Designing a nanobody against phenol hydroxylase

A phenylalanine in a loop near the start of the target chain is the landmark of this site, its ring nestled against the starting nanobody. The target is phenol hydroxylase from Pseudomonadota, possibly a single domain of it.

Target sequence: MTAGDAGKPSFDPRQCFVRVTQVRADGFIEFEFAVGDPLLSVDLILPAAAYREFCATNGAVQIPSVSR

Starting nanobody: QVQLQESGGGLVQAGGSLRLSCTYSGQTSSILIMGWFRQAPGKERETVATIANIGGRTQYADAVKGRFTISRDNAKDTVYLEMNSLKPEDTAVYYCASLDLPLLLRHELNWGQGTQVTVSS

Predicted starting complex, target first:
């Protein structure tokens, strides 16, 4: 098996990710949530405490907001 | 739970077009995102296109950009994948799936049973 066939991300629903897009002054966190593949992302908004519980409960890996 | 039923697969010549349909029913207000996925023989399942329930934002895999269009008709509880300029490498079983709020903690998608698309040269 060559690396060329496995070069693109495969769908793995056991992995999920969050990327914070804005911390609002009113205490809400805007973020992207991806399950299995970065293309499968949805924009969500939660109060900060609920955001923390969401991440902990889901084992979500935080992704930096920019590619740097 | 949400139930998903795909239709519209078949055999088509290269350069041809096909439209897949996915009807959804059940607790549909819990759907966060819907998408089309595909799996070719010997390959892993891959994301083709997604559409967010709120806002309707669409995203596409690079391999299908400009050729495929995902859309949703809420009056018919149906998500479509319009496939144009089909190539033999698009041959796969195509699955409809939803990311539903009740399944979120299980890191699961709700999957349809799949529909075969075969593109002949």
């Amino acid at each position: 098996m060559t690396a060329g066939d496995a070069g693109k991300p495969s769908f793995d629903p056991r992995q999920c990710f969050v990327r914070v897009t804005q911390v609002r002054a009113d205490g809400f966190i805007e973020f992207e949530f991806a399950v299995g593949d970065p293309l499968l992302s949805v924009d969500l908004i939660l109060p900060a405490a609920a955001y923390r519980e969401f991440c902990a409960t889901n084992g979500a890996v935080q992704i930096p907001s920019v590619s740097r | 739970q949400v139930q998903l039923q795909e239709s519209g697969g078949g055999l088509v010549q290269a350069g041809g077009s096909l439209r897949l349909s996915c009807t959804y029913s059940g607790q549909t207000s819990s759907i966060l995102i819907m998408g089309w996925f595909r799996q070719a023989p010997g390959k892993e399942r891959e994301t083709v296109a997604t559409i967010a329930n709120i806002g309707g934002r669409t995203q596409y895999a690079d391999a299908v950009k400009g050729r495929f269009t995902i859309s949703r008709d809420n009056a018919k509880d149906t998500v479509y994948l319009e496939m144009n300029s089909l190539k033999p490498e698009d041959t796969a079983v195509y699955y409809c799936a939803s990311l539903d709020l009740p399944l979120l903690l299980r890191h699961e998608l709700n999957w349809g049973q799949g529909t075969q698309v075969t593109v002949s040269s």

That phenylalanine, target F11, meets binder F37, L109 and W111. The binder's framework and its variable loops, CDR1, CDR2 and CDR3, all contribute to the interface. Every structure and outcome here comes from prediction, not from measurement. Each trial swaps binder residues in the best design so far and is judged against it.

Trial 1. Q: What does L104M in CDR3 do? A: The predicted effect is neutral. Leucine rests against target F33, and the more flexible methionine reaches F54 as well. The added hydrophobic contact brings no evident benefit, so leucine stays.

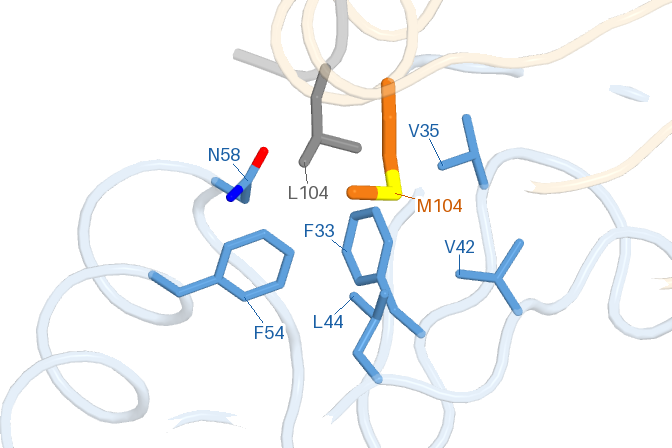
L104M is shown with the old side chain in gray, the new one in orange and target residues, including F33 and F54, in blue. Dashes in these pictures mark polar contacts in a single prediction; some don't hold up in repeat predictions, and the text doesn't count them.

Trial 2. Q: How does I33R in CDR1 fare? A: It comes out level in the prediction and is set aside. Arginine keeps isoleucine's contact with target L40 and hydrogen bonds to the S41 backbone. However, binder R57 and Q59 lose bonds to target S41 and L39 respectively, which may cancel the gain.

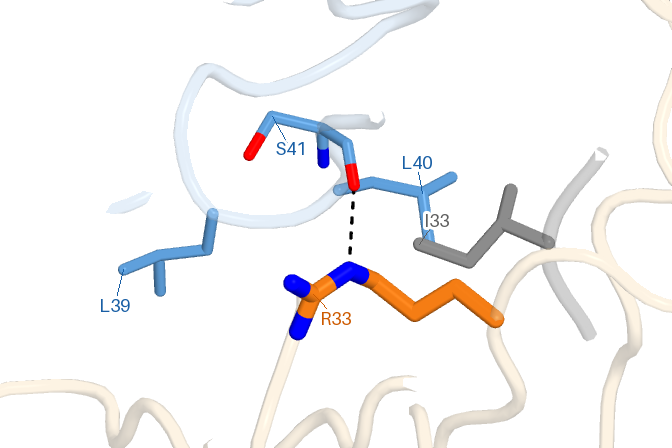
I33R is shown beside target L39, L40 and S41.

Trial 3. Q: What follows from Q59L in CDR2? A: Affinity is expected to stay about the same. Glutamine hydrogen bonds to target S41 and the L39 backbone, whereas leucine simply leans on L39. Hydrophobic contact apparently makes up for the polar bonds, and glutamine remains.

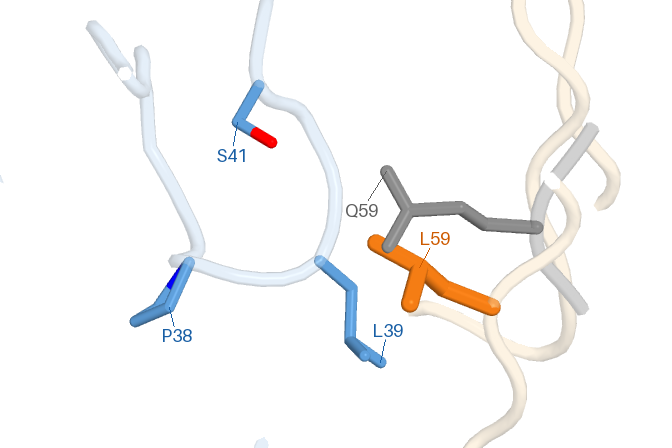
Q59L appears with target P38, L39 and S41.

Trial 4. Q: What about adding a charge to CDR2 with I54R? A: The swap is computed to be neutral and is not kept. Neither side chain holds a lasting contact with the target, and binder R57 loses its hydrogen bond to target S41 at no apparent cost.

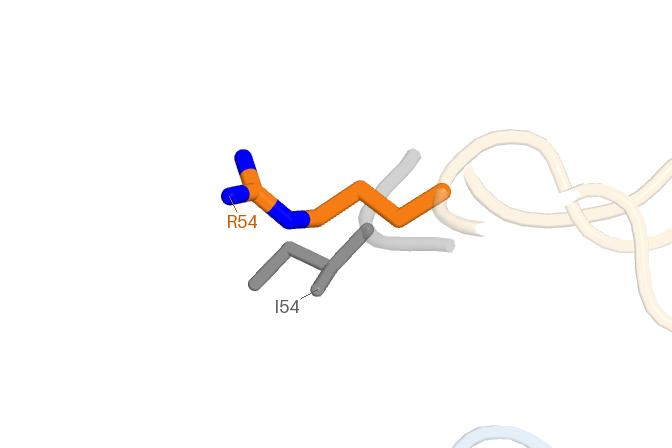
I54R is shown with no target residue near enough to draw.

Trial 5. Q: What happens with L104Q and L105G together in CDR3? A: The pair is expected to enhance affinity, and both swaps are carried forward. Glutamine gives up leucine's contact with target F33, while position 105 only grazes the target before and after. Binder H107 now settles against target F33 and V35, and binder L101 against target F54. Replacing the leucines may let their neighbors sit better, though neither swap can be credited alone.

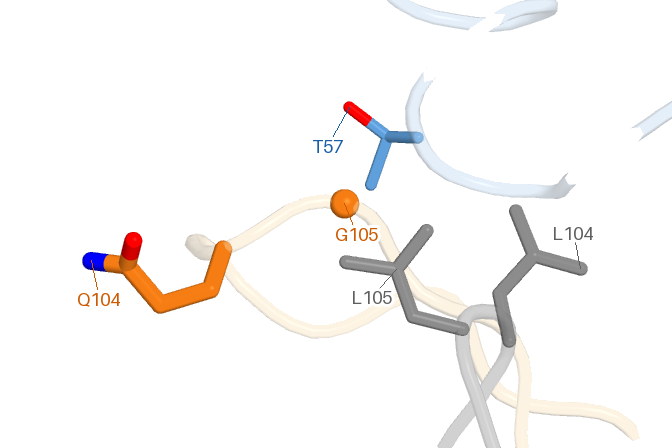
L104Q and L105G are shown near target T57, with the old binder laid onto the new pose.

Trial 6. Q: What does G105F do in the same loop? A: The prediction is essentially unchanged, so glycine stays. Phenylalanine loses glycine's faint touch on target T57 and N58, and the binder shifts. Binder L103 gains target F33 and F54, while binder F37 leaves target F11 and binder L101 leaves target F54, suggesting an even trade.

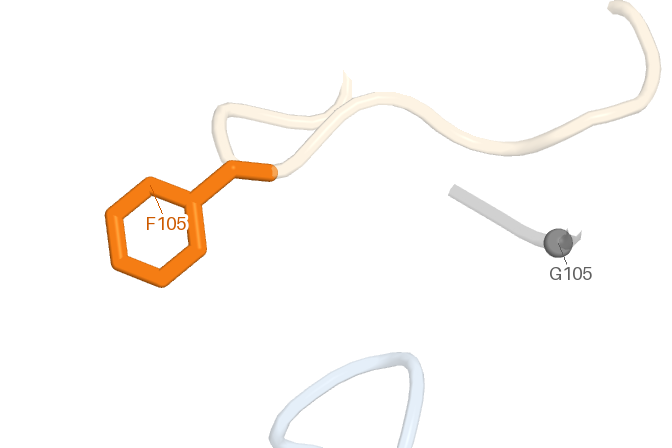
G105F is shown with no target residue within drawing range.

Trial 7. Q: How do L99Q and L101S in CDR3 fare together? A: Their predicted effect is negative, and both are dropped. The leucines cover target V35 and F54 respectively, and with these polar replacements the binder cannot be placed reliably. Lost hydrophobic contact is a plausible cause, but the swaps cannot be separated.

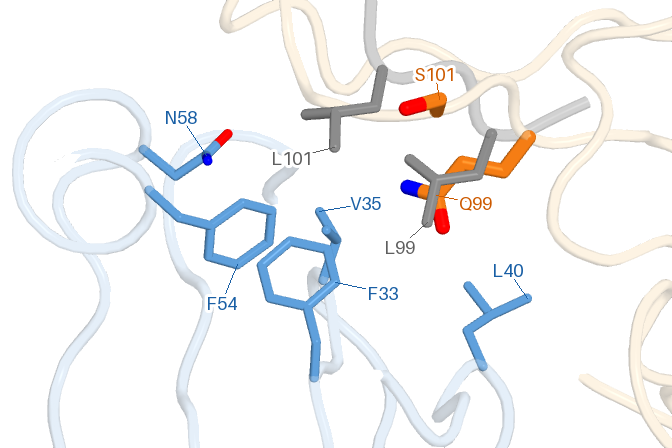
L99Q and L101S appear with target residues including V35, L40 and F54.

Trial 8. Q: What does the aromatic swap L101F do? A: It ties in the prediction, and leucine is retained. Both side chains lie against target F54, so the ring seems to offer nothing extra.

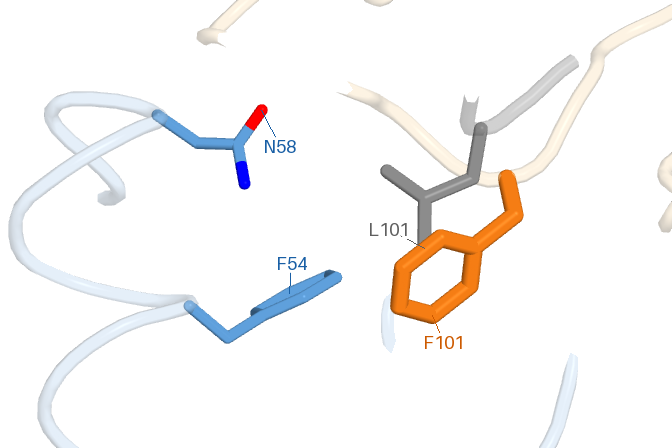
L101F is shown beside target F54 and N58.

Trial 9. Q: What comes of Q104Y with R106K in CDR3? A: Little change in affinity is expected, and neither is kept. Tyrosine, like glutamine, finds no stable partner. Lysine only brushes target T57 and N58, where arginine rests on T57, and that loosening has no evident cost in this pair.

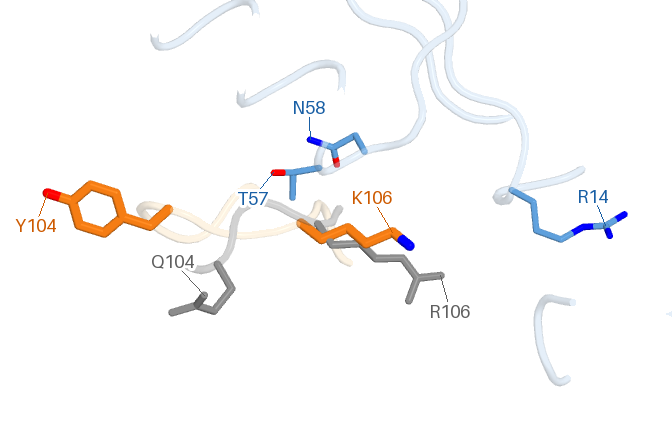
Q104Y and R106K appear with target R14, T57 and N58.

Trial 10. Q: How does A52R in CDR2 turn out? A: It is computed to be favorable and joins the best design so far. Alanine hardly reaches target V42. Arginine lies along it, hydrogen bonds to the side chain and backbone of target S41, and forms a salt bridge with D43. A long, positive side chain appears to suit this acidic strand, even though binder R57 loses its links to target E32 and S41.

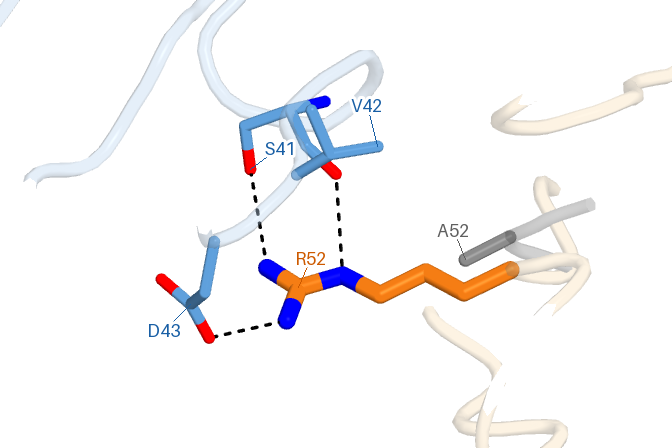
A52R is shown with target S41, V42 and D43.

Trial 11. Q: What does I33A in CDR1 do? A: It comes out far ahead in the prediction and is kept. Isoleucine presses on target L40 and V42, which alanine only skims, so the local contacts do not explain the gain. Elsewhere, binder R52 adds a salt bridge to target E32, and the binder's G105 backbone bonds to target N58. The smaller residue may give R52 room to settle.

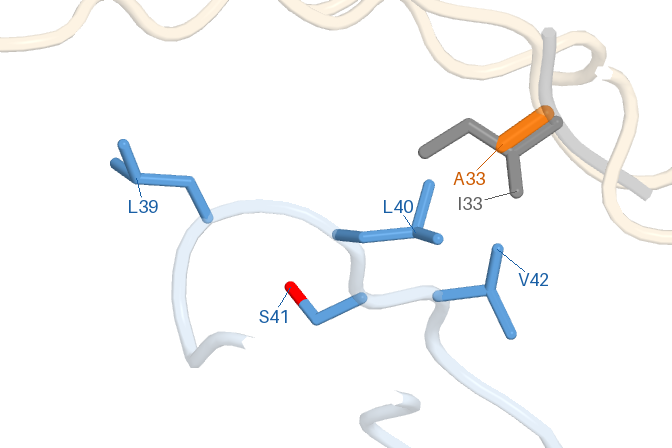
I33A appears beside target L39, L40, S41 and V42.

Trial 12. Q: How does L101F fare in this background? A: This time it is expected to reduce affinity, so leucine stays. Leucine now touches both target L44 and F54, while phenylalanine touches only F54. The L44 contact is not at stake in trial 8, which may explain the different answer.

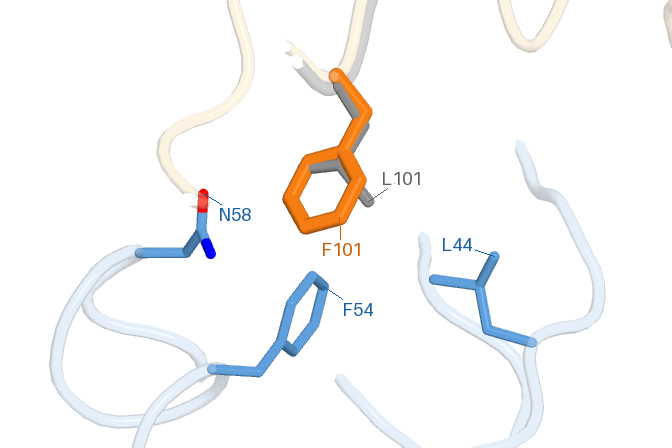
L101F is shown with target L44, F54 and N58.

Trial 13. Q: What follows from R52K? A: The computed effect is neutral, and arginine remains. Lysine keeps the salt bridge with target D43 but lacks arginine's contacts with E32, S41 and V42. This suggests that pairing a positive charge with D43 is what matters most here.

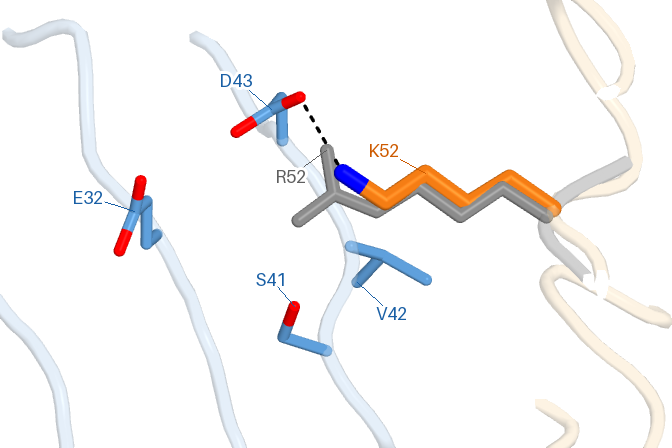
R52K appears with target E32, S41, V42 and D43.

Trial 14. Q: What happens when I54R in CDR2 is combined with H107P in CDR3? A: The predicted effect is strongly negative, and both are discarded. The arginine merely grazes target D43. Proline still touches target F33 and N58, but loses histidine's contact with V35 and its hydrogen bonds to N58, and the binder's G105 bond to N58 goes too. Proline cannot donate hydrogen bonds and constrains the backbone, making it the likelier cause, especially as I54R alone is neutral in an earlier background.

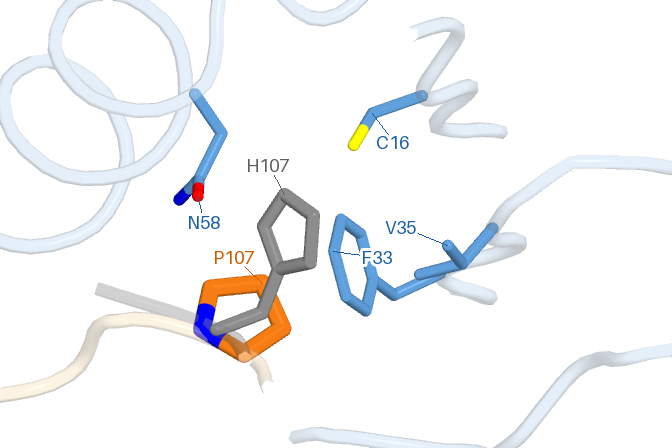
H107P is shown among target C16, F33, V35 and N58.

Trial 15. Q: What do R106Q and L109S in CDR3 do together? A: They come out far behind in the prediction and are not kept. Glutamine loses arginine's hold on target T57. Serine hydrogen bonds to the target's P13 backbone and still touches V35, but gives up leucine's contact with F11. The binder shifts, and its F37 also leaves target F11. Disturbed packing around that ring may be responsible, although neither swap is tested alone.

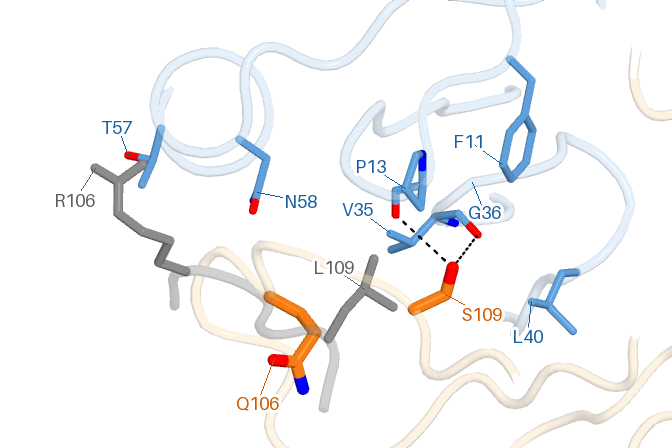
R106Q and L109S appear with target residues including F11, P13, V35 and T57.

Trial 16. Q: How about L32W in CDR1 with R106Y in CDR3? A: The pair is computed to be unfavorable and is dropped. Tryptophan keeps leucine's contact with target V42 and adds L44, but tyrosine loses arginine's hydrogen bond to the target's T57 backbone. Binder L101 also leaves target F54, and either loss could contribute.

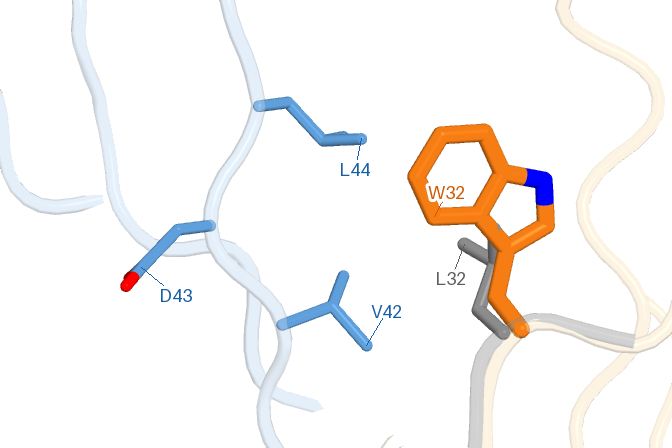
L32W is shown beside target V42, D43 and L44.

Trial 17. Q: What comes of A33D with L101W? A: Together they are expected to reduce affinity, so neither stays. Aspartate sits more firmly on target L40 than alanine does and bonds to the S41 backbone. Tryptophan keeps target F54 but exchanges L44 for L46, and CDR3 loses contacts with target V35, T57 and N58. The bulky ring may displace the loop, or the acid may be unwelcome near an acidic surface.

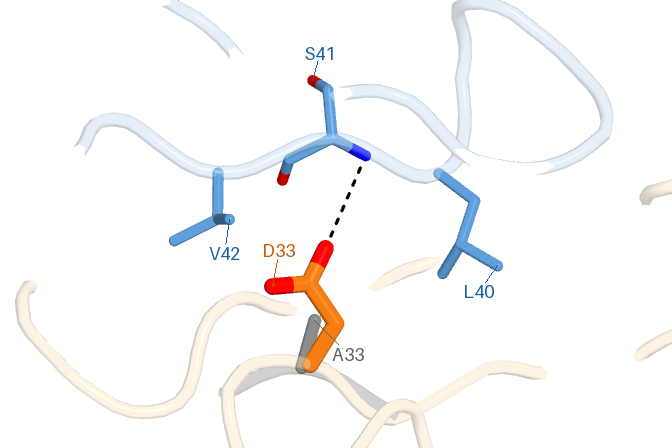
A33D appears with target L40, S41 and V42.

Trial 18. Q: What does R52Y do? A: It is computed to be strongly unfavorable, and arginine stays. Tyrosine lies against target V42 and D43 and bonds to the D43 backbone, but cannot replace the salt bridges with E32 and D43. Binder R57 picks up a bridge to D43, apparently too little to compensate, while CDR3 contacts with target T57 and N58 rearrange.

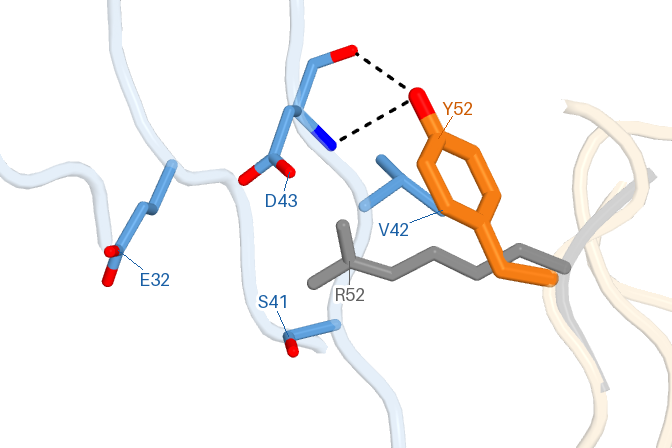
R52Y is shown with target E32, S41, V42 and D43.

The best design overall carries I33A, A52R, L104Q and L105G. It comes out far ahead of the start in the prediction, and its interface is modelled with confidence.

Final nanobody: QVQLQESGGGLVQAGGSLRLSCTYSGQTSSILAMGWFRQAPGKERETVATIRNIGGRTQYADAVKGRFTISRDNAKDTVYLEMNSLKPEDTAVYYCASLDLPLQGRHELNWGQGTQVTVSS

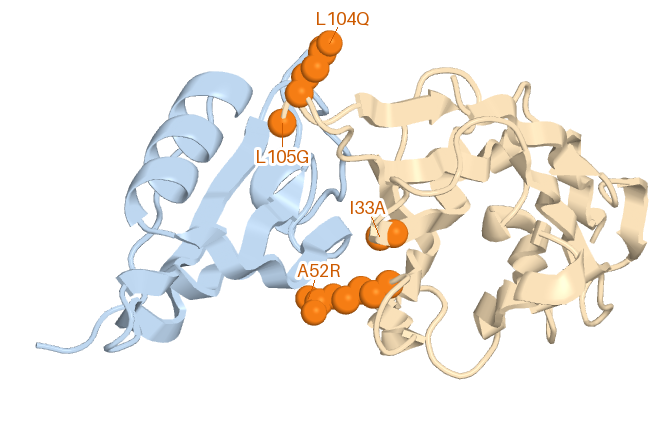
The whole final complex is shown with the target in pale blue, the binder in pale orange and the side chains that differ from the start as orange spheres.

For this target, the predictions favor a hydrophobic core with polar anchors around it. Binder F37, L109 and W111 surround target F11, binder L99 covers target V35 and L40, and a leucine at 101 spans target L44 and F54. A positive residue at binder position 52, arginine or lysine, pairs with target D43, and alanine is favored at 33 alongside that arginine. Binder G105, R106 and H107 hydrogen bond to the target helix at T57 and N58, with the histidine also resting on F33 and V35. Position 104 needs no contact of its own.

The predictions argue against tyrosine at 52 and, once leucine reaches target L44, phenylalanine at 101. With less certainty, because the swaps come in pairs, they also disfavor polar replacements for leucines 99, 101 and 109, proline at 107, aspartate at 33, tryptophan at 32 or 101, and glutamine or tyrosine at 106.